# Changes to a minibinder against a MIP18 family-like protein

The target was the MIP18 family-like domain-containing protein from Hyphomicrobiales.

Target sequence: MEPKQLERIKACVREALRAVQDPELAVNLVDLGMIYAVEISDDGMVHVKMTTTTRGCPAAGFLTQAVQACIEEIEGVTGARVELTYEPEWKPEMAIPEVQAIFAAPSF

Starting binder sequence: SKEELIKAIERKFSRYMKGTKKAIEQLKEYEKKLNKAKKKGNKKSIKRKAIIIENLEEVIESHNKKAEELLRRLRELA

Structure prediction before any mutation:
């Protein structure tokens, strides 16, 4: 795979994943820091390591399905594998600063 | 204070409304893409877009439920 094509696909993956929202928080997965790694093979297979904000989240299968479908929509991607991991466990500090403010706000 | 609590609830409500608006816009976009994929008969493309649409519908439903709860909370504080 050409380096320019690889960089294009990496950028497209990040943008596609910004379209996927956590149903509980109304924030996209990228801004939450839930995407740990994106690797792309020479044949265009994409491997994503991701997490959820809590271990055992009932929406995990729903989210991983959505992530896989969105990535497979990208031109040049031959397939996607989504790996759910809690190593490391997600923490609010992994989110972008604007999103971190949500977790510092008073609980009600 | 009561005023600070009301403002915090209003900010949270606004976040869910923004998230819902974005999801509705994406849903409309993917419904158009699904129709195009159906005309071409691309079975894999149809399946992917159906999964994305279903995801967006569930996100919209979840956000609407949370927004309704926040509105109920605001009425109780009024």
């Amino acid at each position: 795979m050409e380096p320019k094509q690889l960089e294009r696909i990496k950028a497209c993956v990040r943008e596609a994943l910004r379209a996927v929202q956590d149903p509980e928080l109304a924030v996209n997965l990228v801004d939450l820091g839930m995407i740990y790694a994106v690797e792309i093979s020479d044949d265009g297979m994409v491997h994503v390591k991701m997490t959820t904000t809590t271990r055992g989240c009932p929406a995990a299968g729903f989210l991983t399905q959505a992530v896989q479908a969105c990535i497979e929509e990208i031109e040049g991607v031959t397939g996607a594998r989504v790996e759910l991991t809690y190593e490391p466990e997600w923490k609010p500090e992994m989110a972008i600063p604007e999103v971190q403010a949500i977790f510092a706000a008073p609980s009600f | 204070s009561k005023e600070e609590l009301i403002k915090a609830i209003e900010r949270k409500f606004s976040r869910y409304m923004k998230g819902t608006k974005k999801a509705i816009e994406q849903l409309k976009e993917y419904e158009k893409k699904l129709n195009k994929a159906k005309k071409k008969g691309n079975k894999k493309s149809i399946k992917r877009k159906a999964i994305i649409i279903e995801n967006l519908e569930e996100v919209i439903e979840s956000h609407n439920k949370k927004a309704e709860e926040l509105l109920r909370r605001l009425r109780e504080l009024a």

All structures and outcomes were computed, not measured, and differences in binding reflect how a structure prediction model rated each variant's interface.

## 1. E58M

Changing binder E58 to methionine raised predicted affinity. Both side chains lay against target F62 from the binder's second helix, so the contact partner stayed the same. A flexible, nonpolar methionine probably suited the aromatic ring better than a charged carboxylate did. This candidate became the working design.

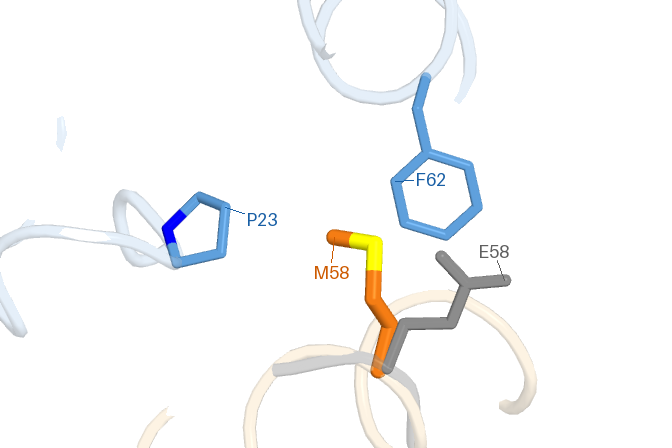
E58M beside target P23 and F62, with the old side chain gray, the new one orange and the target's residues blue. These views use one predicted model apiece and draw its polar contacts as dashes; the description keeps to bonds found in a majority of the models.

## 2. A8L

With A8L in the first helix, predicted affinity was essentially unchanged. The binder's alanine had rested against target F108, whereas leucine only grazed it. The extra bulk added no packing, and the change was not kept.

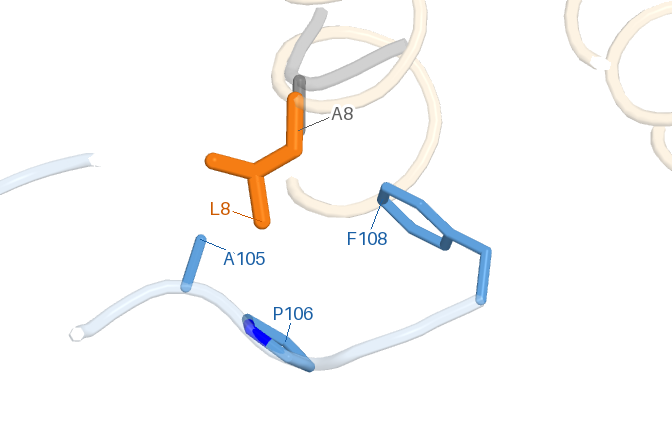
A8L near target A105, P106 and F108.

## 3. K49Y

Predicted affinity was far lower with K49Y. Binder K49 had formed a salt bridge with target E73, and tyrosine kept the contact without the charge. Binder R48 also lost its bridge to that glutamate, and binder I52 lost touch with it. New polar links to it from binder Y30 and K33 did not compensate, suggesting that the original charge pairing mattered. The working design retained K49.

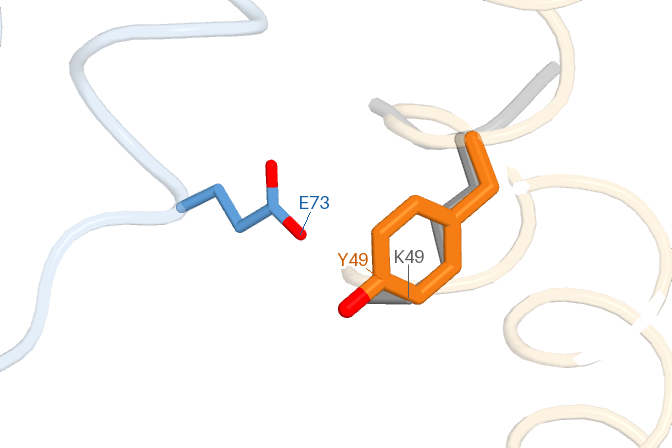
K49Y and target E73.

## 4. R15N

R15N gave lower predicted affinity and was discarded. From the first helix, the arginine had hydrogen-bonded to the backbone of target L25 and leaned against target I102. Asparagine still met I102 but lost the hydrogen bond, probably because it was too short to reach the loop.

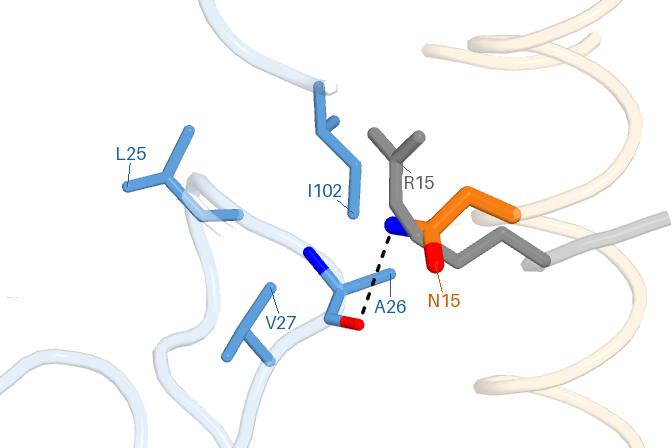
R15N with target L25, A26, V27 and I102.

## 5. Y16V and K66N

The candidate combining Y16V and K66N had higher predicted affinity. Binder Y16 had covered target E24, L25 and A26 and hydrogen-bonded to the E24 backbone, while binder K66 had formed a salt bridge with E24. Their smaller replacements made only marginal contact with this loop.

Elsewhere, binder K12 took up a bridge to target E24, binder R15 reached target A26, and binder V59 met target F62. Removing bulk may have let the helices settle differently, although neither change was tested alone. Both entered the working design.

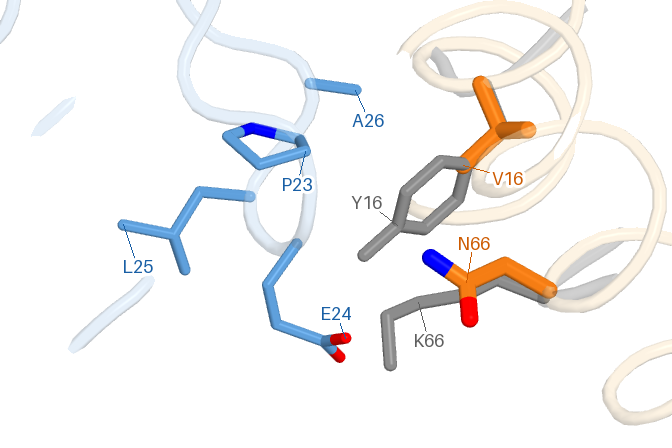
Y16V and K66N along target P23, E24, L25 and A26.

## 6. E4I, K22N and I52M

Together, E4I, K22N and I52M lowered predicted affinity sharply. The binder adopted a different pose, in which M52 lay against target F62, Q65 and A66, away from the A69, C70 and E73 patch that I52 had covered. Binder N22 hydrogen-bonded to the target E24 backbone, where K22 had only brushed target Q21. Binder position 4 lost its faint contact with target P106. The shift could not be assigned to one change, and none was kept.

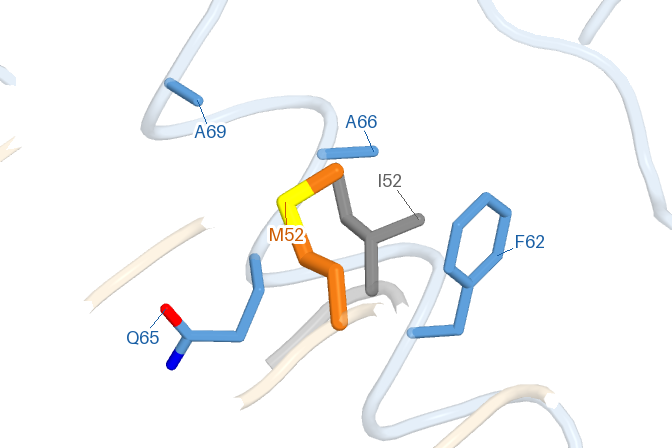
I52M near target F62, Q65, A66 and A69, with the old binder laid onto the new pose.

## 7. K22R and Y30F

Predicted affinity fell with K22R and Y30F. Binder position 22 remained peripheral, with arginine skimming target E15 and Q21. Binder F30 lay against target E73 as the tyrosine had, though without a hydroxyl to offer the carboxylate. These similar contacts did not explain the decline, and the working design stood.

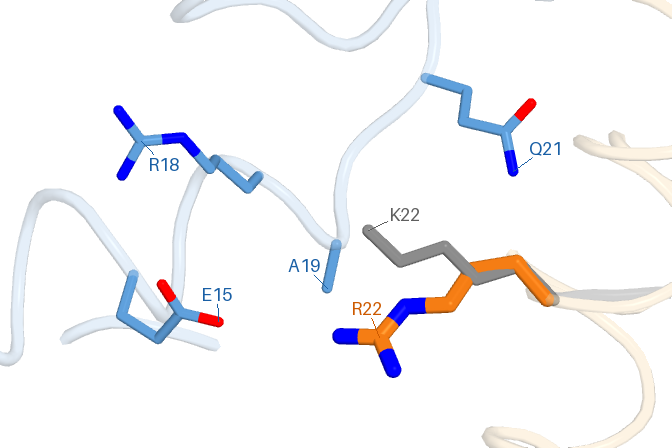
K22R near target E15, R18, A19 and Q21.

## 8. N55F, S62I and H63Q

N55F, S62I and H63Q, all in the second helix, yielded higher predicted affinity. Binder N55 had touched target F62 and A66; phenylalanine extended this to V20, P23 and L63, spanning a nonpolar patch between a loop and a helix. Binder I62 gave up the serine's hydrogen bond to the target P23 backbone but lay against P23 and E24. Binder Q63 now supplied a bond to that backbone while preserving the histidine's bond to target Q21.

Binder M58 also reached target P23, although the bridge from binder K12 to target E24 disappeared. Greater nonpolar burial with hydrogen bonding preserved was a plausible explanation, but no single change could be credited. All three were carried forward.

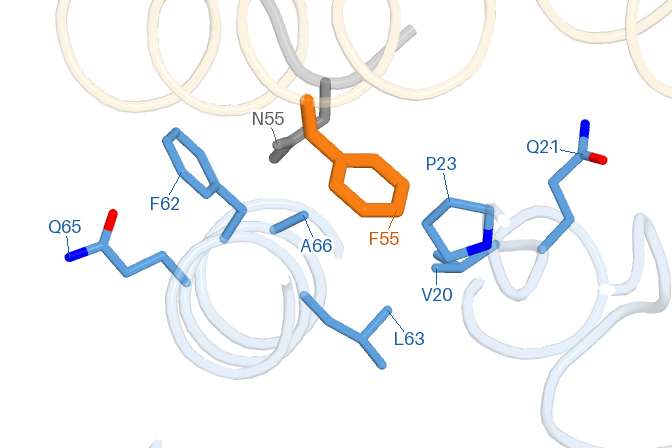
N55F among target V20, Q21, P23, F62, L63, Q65 and A66.

## 9. N35A and E54N

N35A with E54N left predicted affinity about level. Binder position 35 had no consistent target contact before or after. The shorter asparagine at binder position 54 lost the contact with target F62, which therefore seemed dispensable. Neither change was adopted.

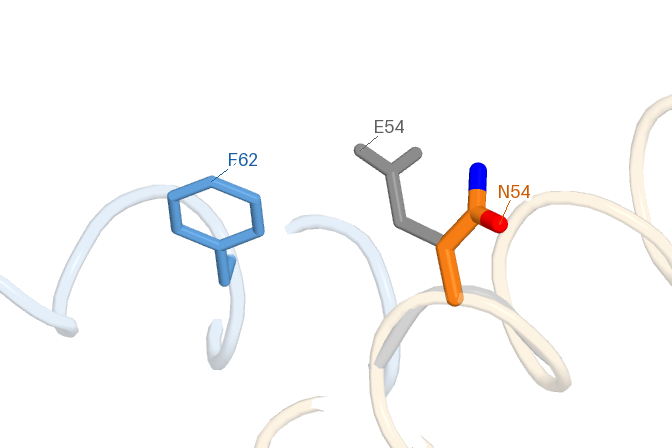
E54N and target F62.

## 10. Y30D, E54M and I62H

Lower predicted affinity followed Y30D, E54M and I62H. Binder D30 lost the tyrosine's slight contact with target E73, and binder M54 met target F62 as glutamate had. Binder H62 gained a hydrogen bond to target E24 but no longer covered P23.

The salt bridge from binder K49 to target E73 was also lost, despite new hydrogen bonds nearby from binder S45 and R48. Losing the bridge or the proline contact may have outweighed these gains. The candidate was set aside.

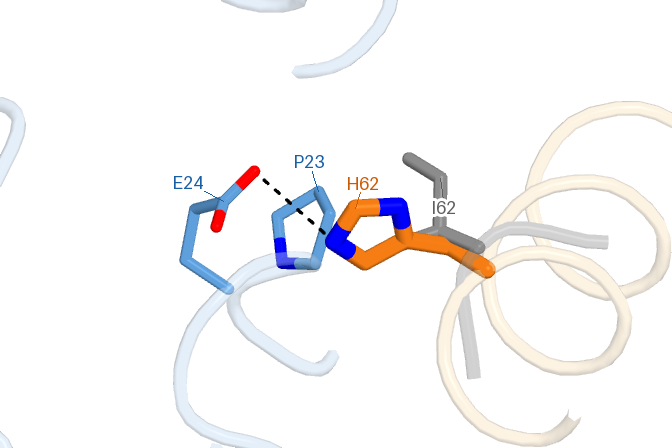
I62H beside target P23 and E24.

## 11. R48H and I51M

The pair R48H and I51M reduced predicted affinity and was dropped. Binder H48 still contacted target A69, E72 and E73, but a hydrogen bond to E72 replaced the arginine's salt bridge with E73. Binder M51 retained target Q65 and lost A69. Mostly neutral histidine was probably a poorer partner for this acidic patch, though the reduced packing could also have contributed.

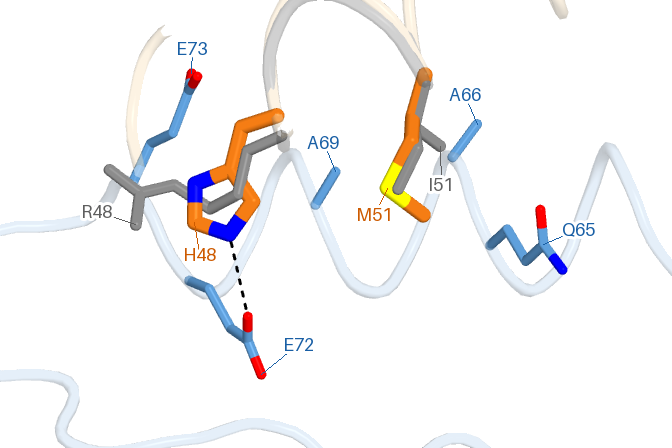
R48H and I51M facing target Q65, A66, A69, E72 and E73.

## 12. I9A and V59T

Predicted affinity held steady with I9A and V59T. Binder A9 still reached target F108. Threonine, similar in shape to valine, preserved the contacts of binder position 59 with target Q21 and P23, and its hydroxyl brought no apparent benefit. The working design stayed as it was.

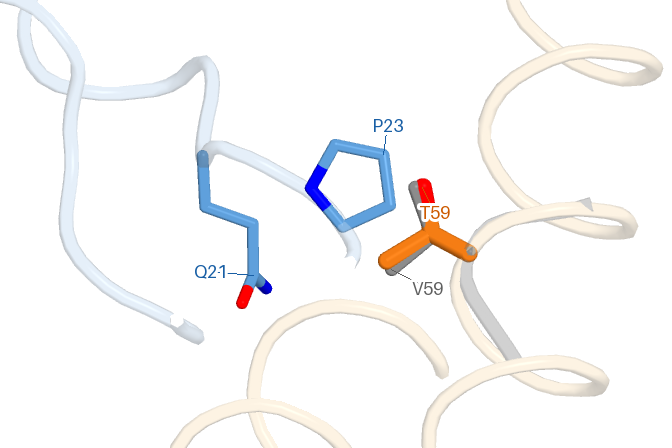
V59T next to target Q21 and P23.

## 13. I9A

On its own, I9A made no appreciable difference to predicted affinity. Alanine again maintained contact with target F108, suggesting that the isoleucine's extra carbons contributed little. The change was not carried forward.

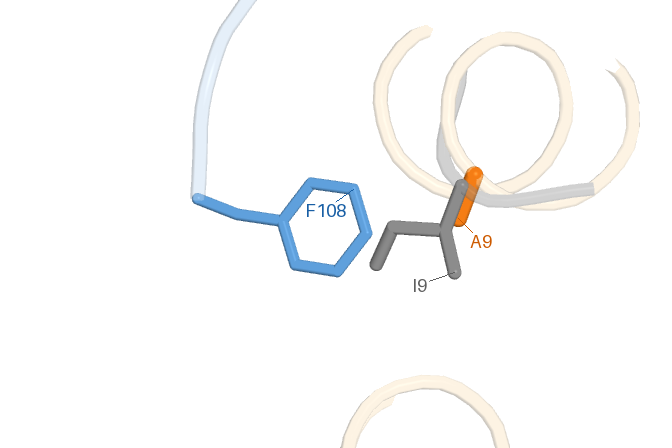
I9A and target F108.

## 14. K12L and F55I

K12L and F55I produced much lower predicted affinity. The model could not place the binder reliably, so no new contacts could be read. Binder K12 had lain against target F108, and binder F55 had spanned target V20, P23, F62, L63 and A66. The smaller, branched isoleucine may have failed to fill that patch, but an effect of K12L could not be excluded. Both were rejected.

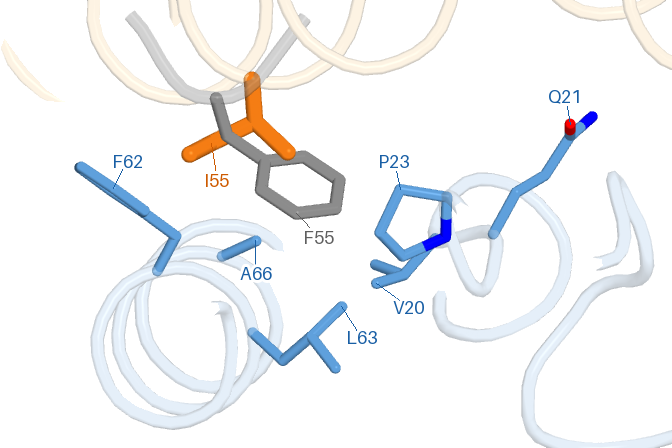
F55I with target V20, Q21, P23, F62, L63 and A66.

## 15. K12E, Q26F and I51L

With K12E, Q26F and I51L, predicted affinity remained about the same. Binder E12 kept the contact with target F108 despite the reversed charge. Binder F26 traded a hydrogen bond to the target A19 backbone for packing against R18 and A19. Binder L51 stayed on target Q65 but exchanged A69 for F62 and A66, while binder F55 lost target P23. Gains and losses may have cancelled, and the changes were not retained.

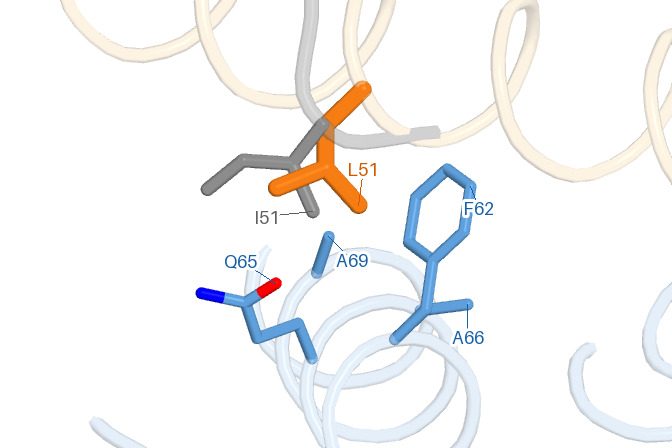
I51L near target F62, Q65, A66 and A69.

## 16. L5M and R73I

L5M plus R73I was neutral for predicted affinity. Binder M5 met target F108 as leucine had. Binder I73 lost both the arginine's contact with F108 and its hydrogen bond to that residue's backbone, suggesting that this bond at the target's C-terminus was not essential. The working design was unaltered.

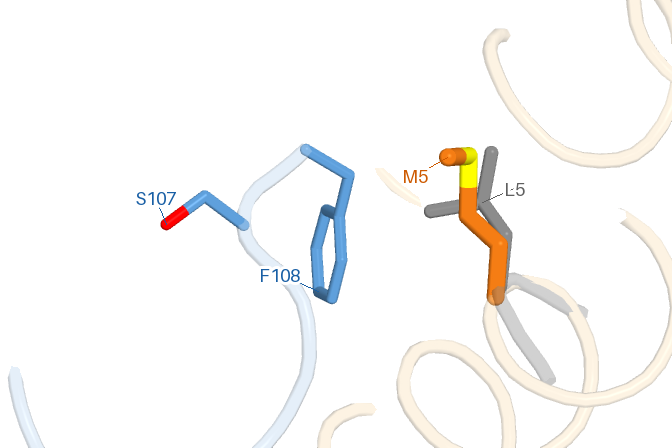
L5M beside target S107 and F108.

## 17. S45K and F55Y

No clear shift in predicted affinity accompanied S45K and F55Y. Binder K45 made no lasting contact, where serine had grazed target E73. Binder Y55 kept target V20, L63 and A66 and added a hydrogen bond to the Q21 backbone, but lost P23 and F62. The new bond may have offset the reduced packing. Neither change was kept.

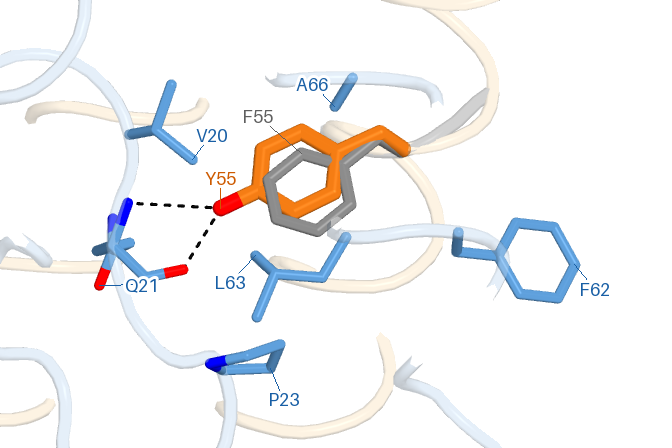
F55Y among target V20, Q21, P23, F62, L63 and A66.

## The best design and what the predictions favored

Candidate 8 was the best overall, carrying Y16V, N55F, E58M, S62I, H63Q and K66N. Its interface was modelled with confidence, and its predicted affinity was far higher than that of the starting binder.

Final binder sequence: SKEELIKAIERKFSRVMKGTKKAIEQLKEYEKKLNKAKKKGNKKSIKRKAIIIEFLEMVIEIQNKNAEELLRRLRELA

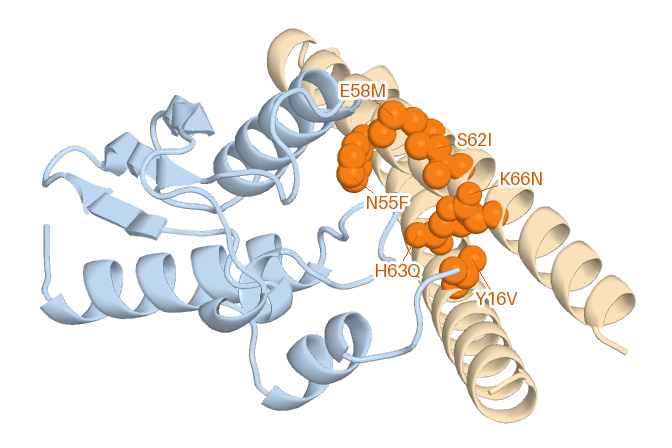
The final complex, with the target pale blue, the binder pale orange and side chains that differ from the start as orange spheres.

The predictions favored nonpolar coverage of the patch formed by target V20, P23, F62, L63 and A66, with an aromatic residue at binder position 55, methionine at 58 and isoleucine at 62. Binder I51 and I52 extended this coverage to target A69 and C70. Only the methionine's benefit was shown in isolation.

Around that patch, the favored design had long, positive side chains at binder positions 48 and 49 for target E73, arginine at 15 for the target L25 backbone, and glutamine at 63 for target Q21 and the P23 backbone. Smaller residues at binder positions 16 and 66 were favored as a pair, while the binder residues around target F108 tolerated several changes without gain.

The predictions argued against removing the positive charges facing target E73, shortening binder R15 and, less certainly, giving up the aromatic ring at binder position 55.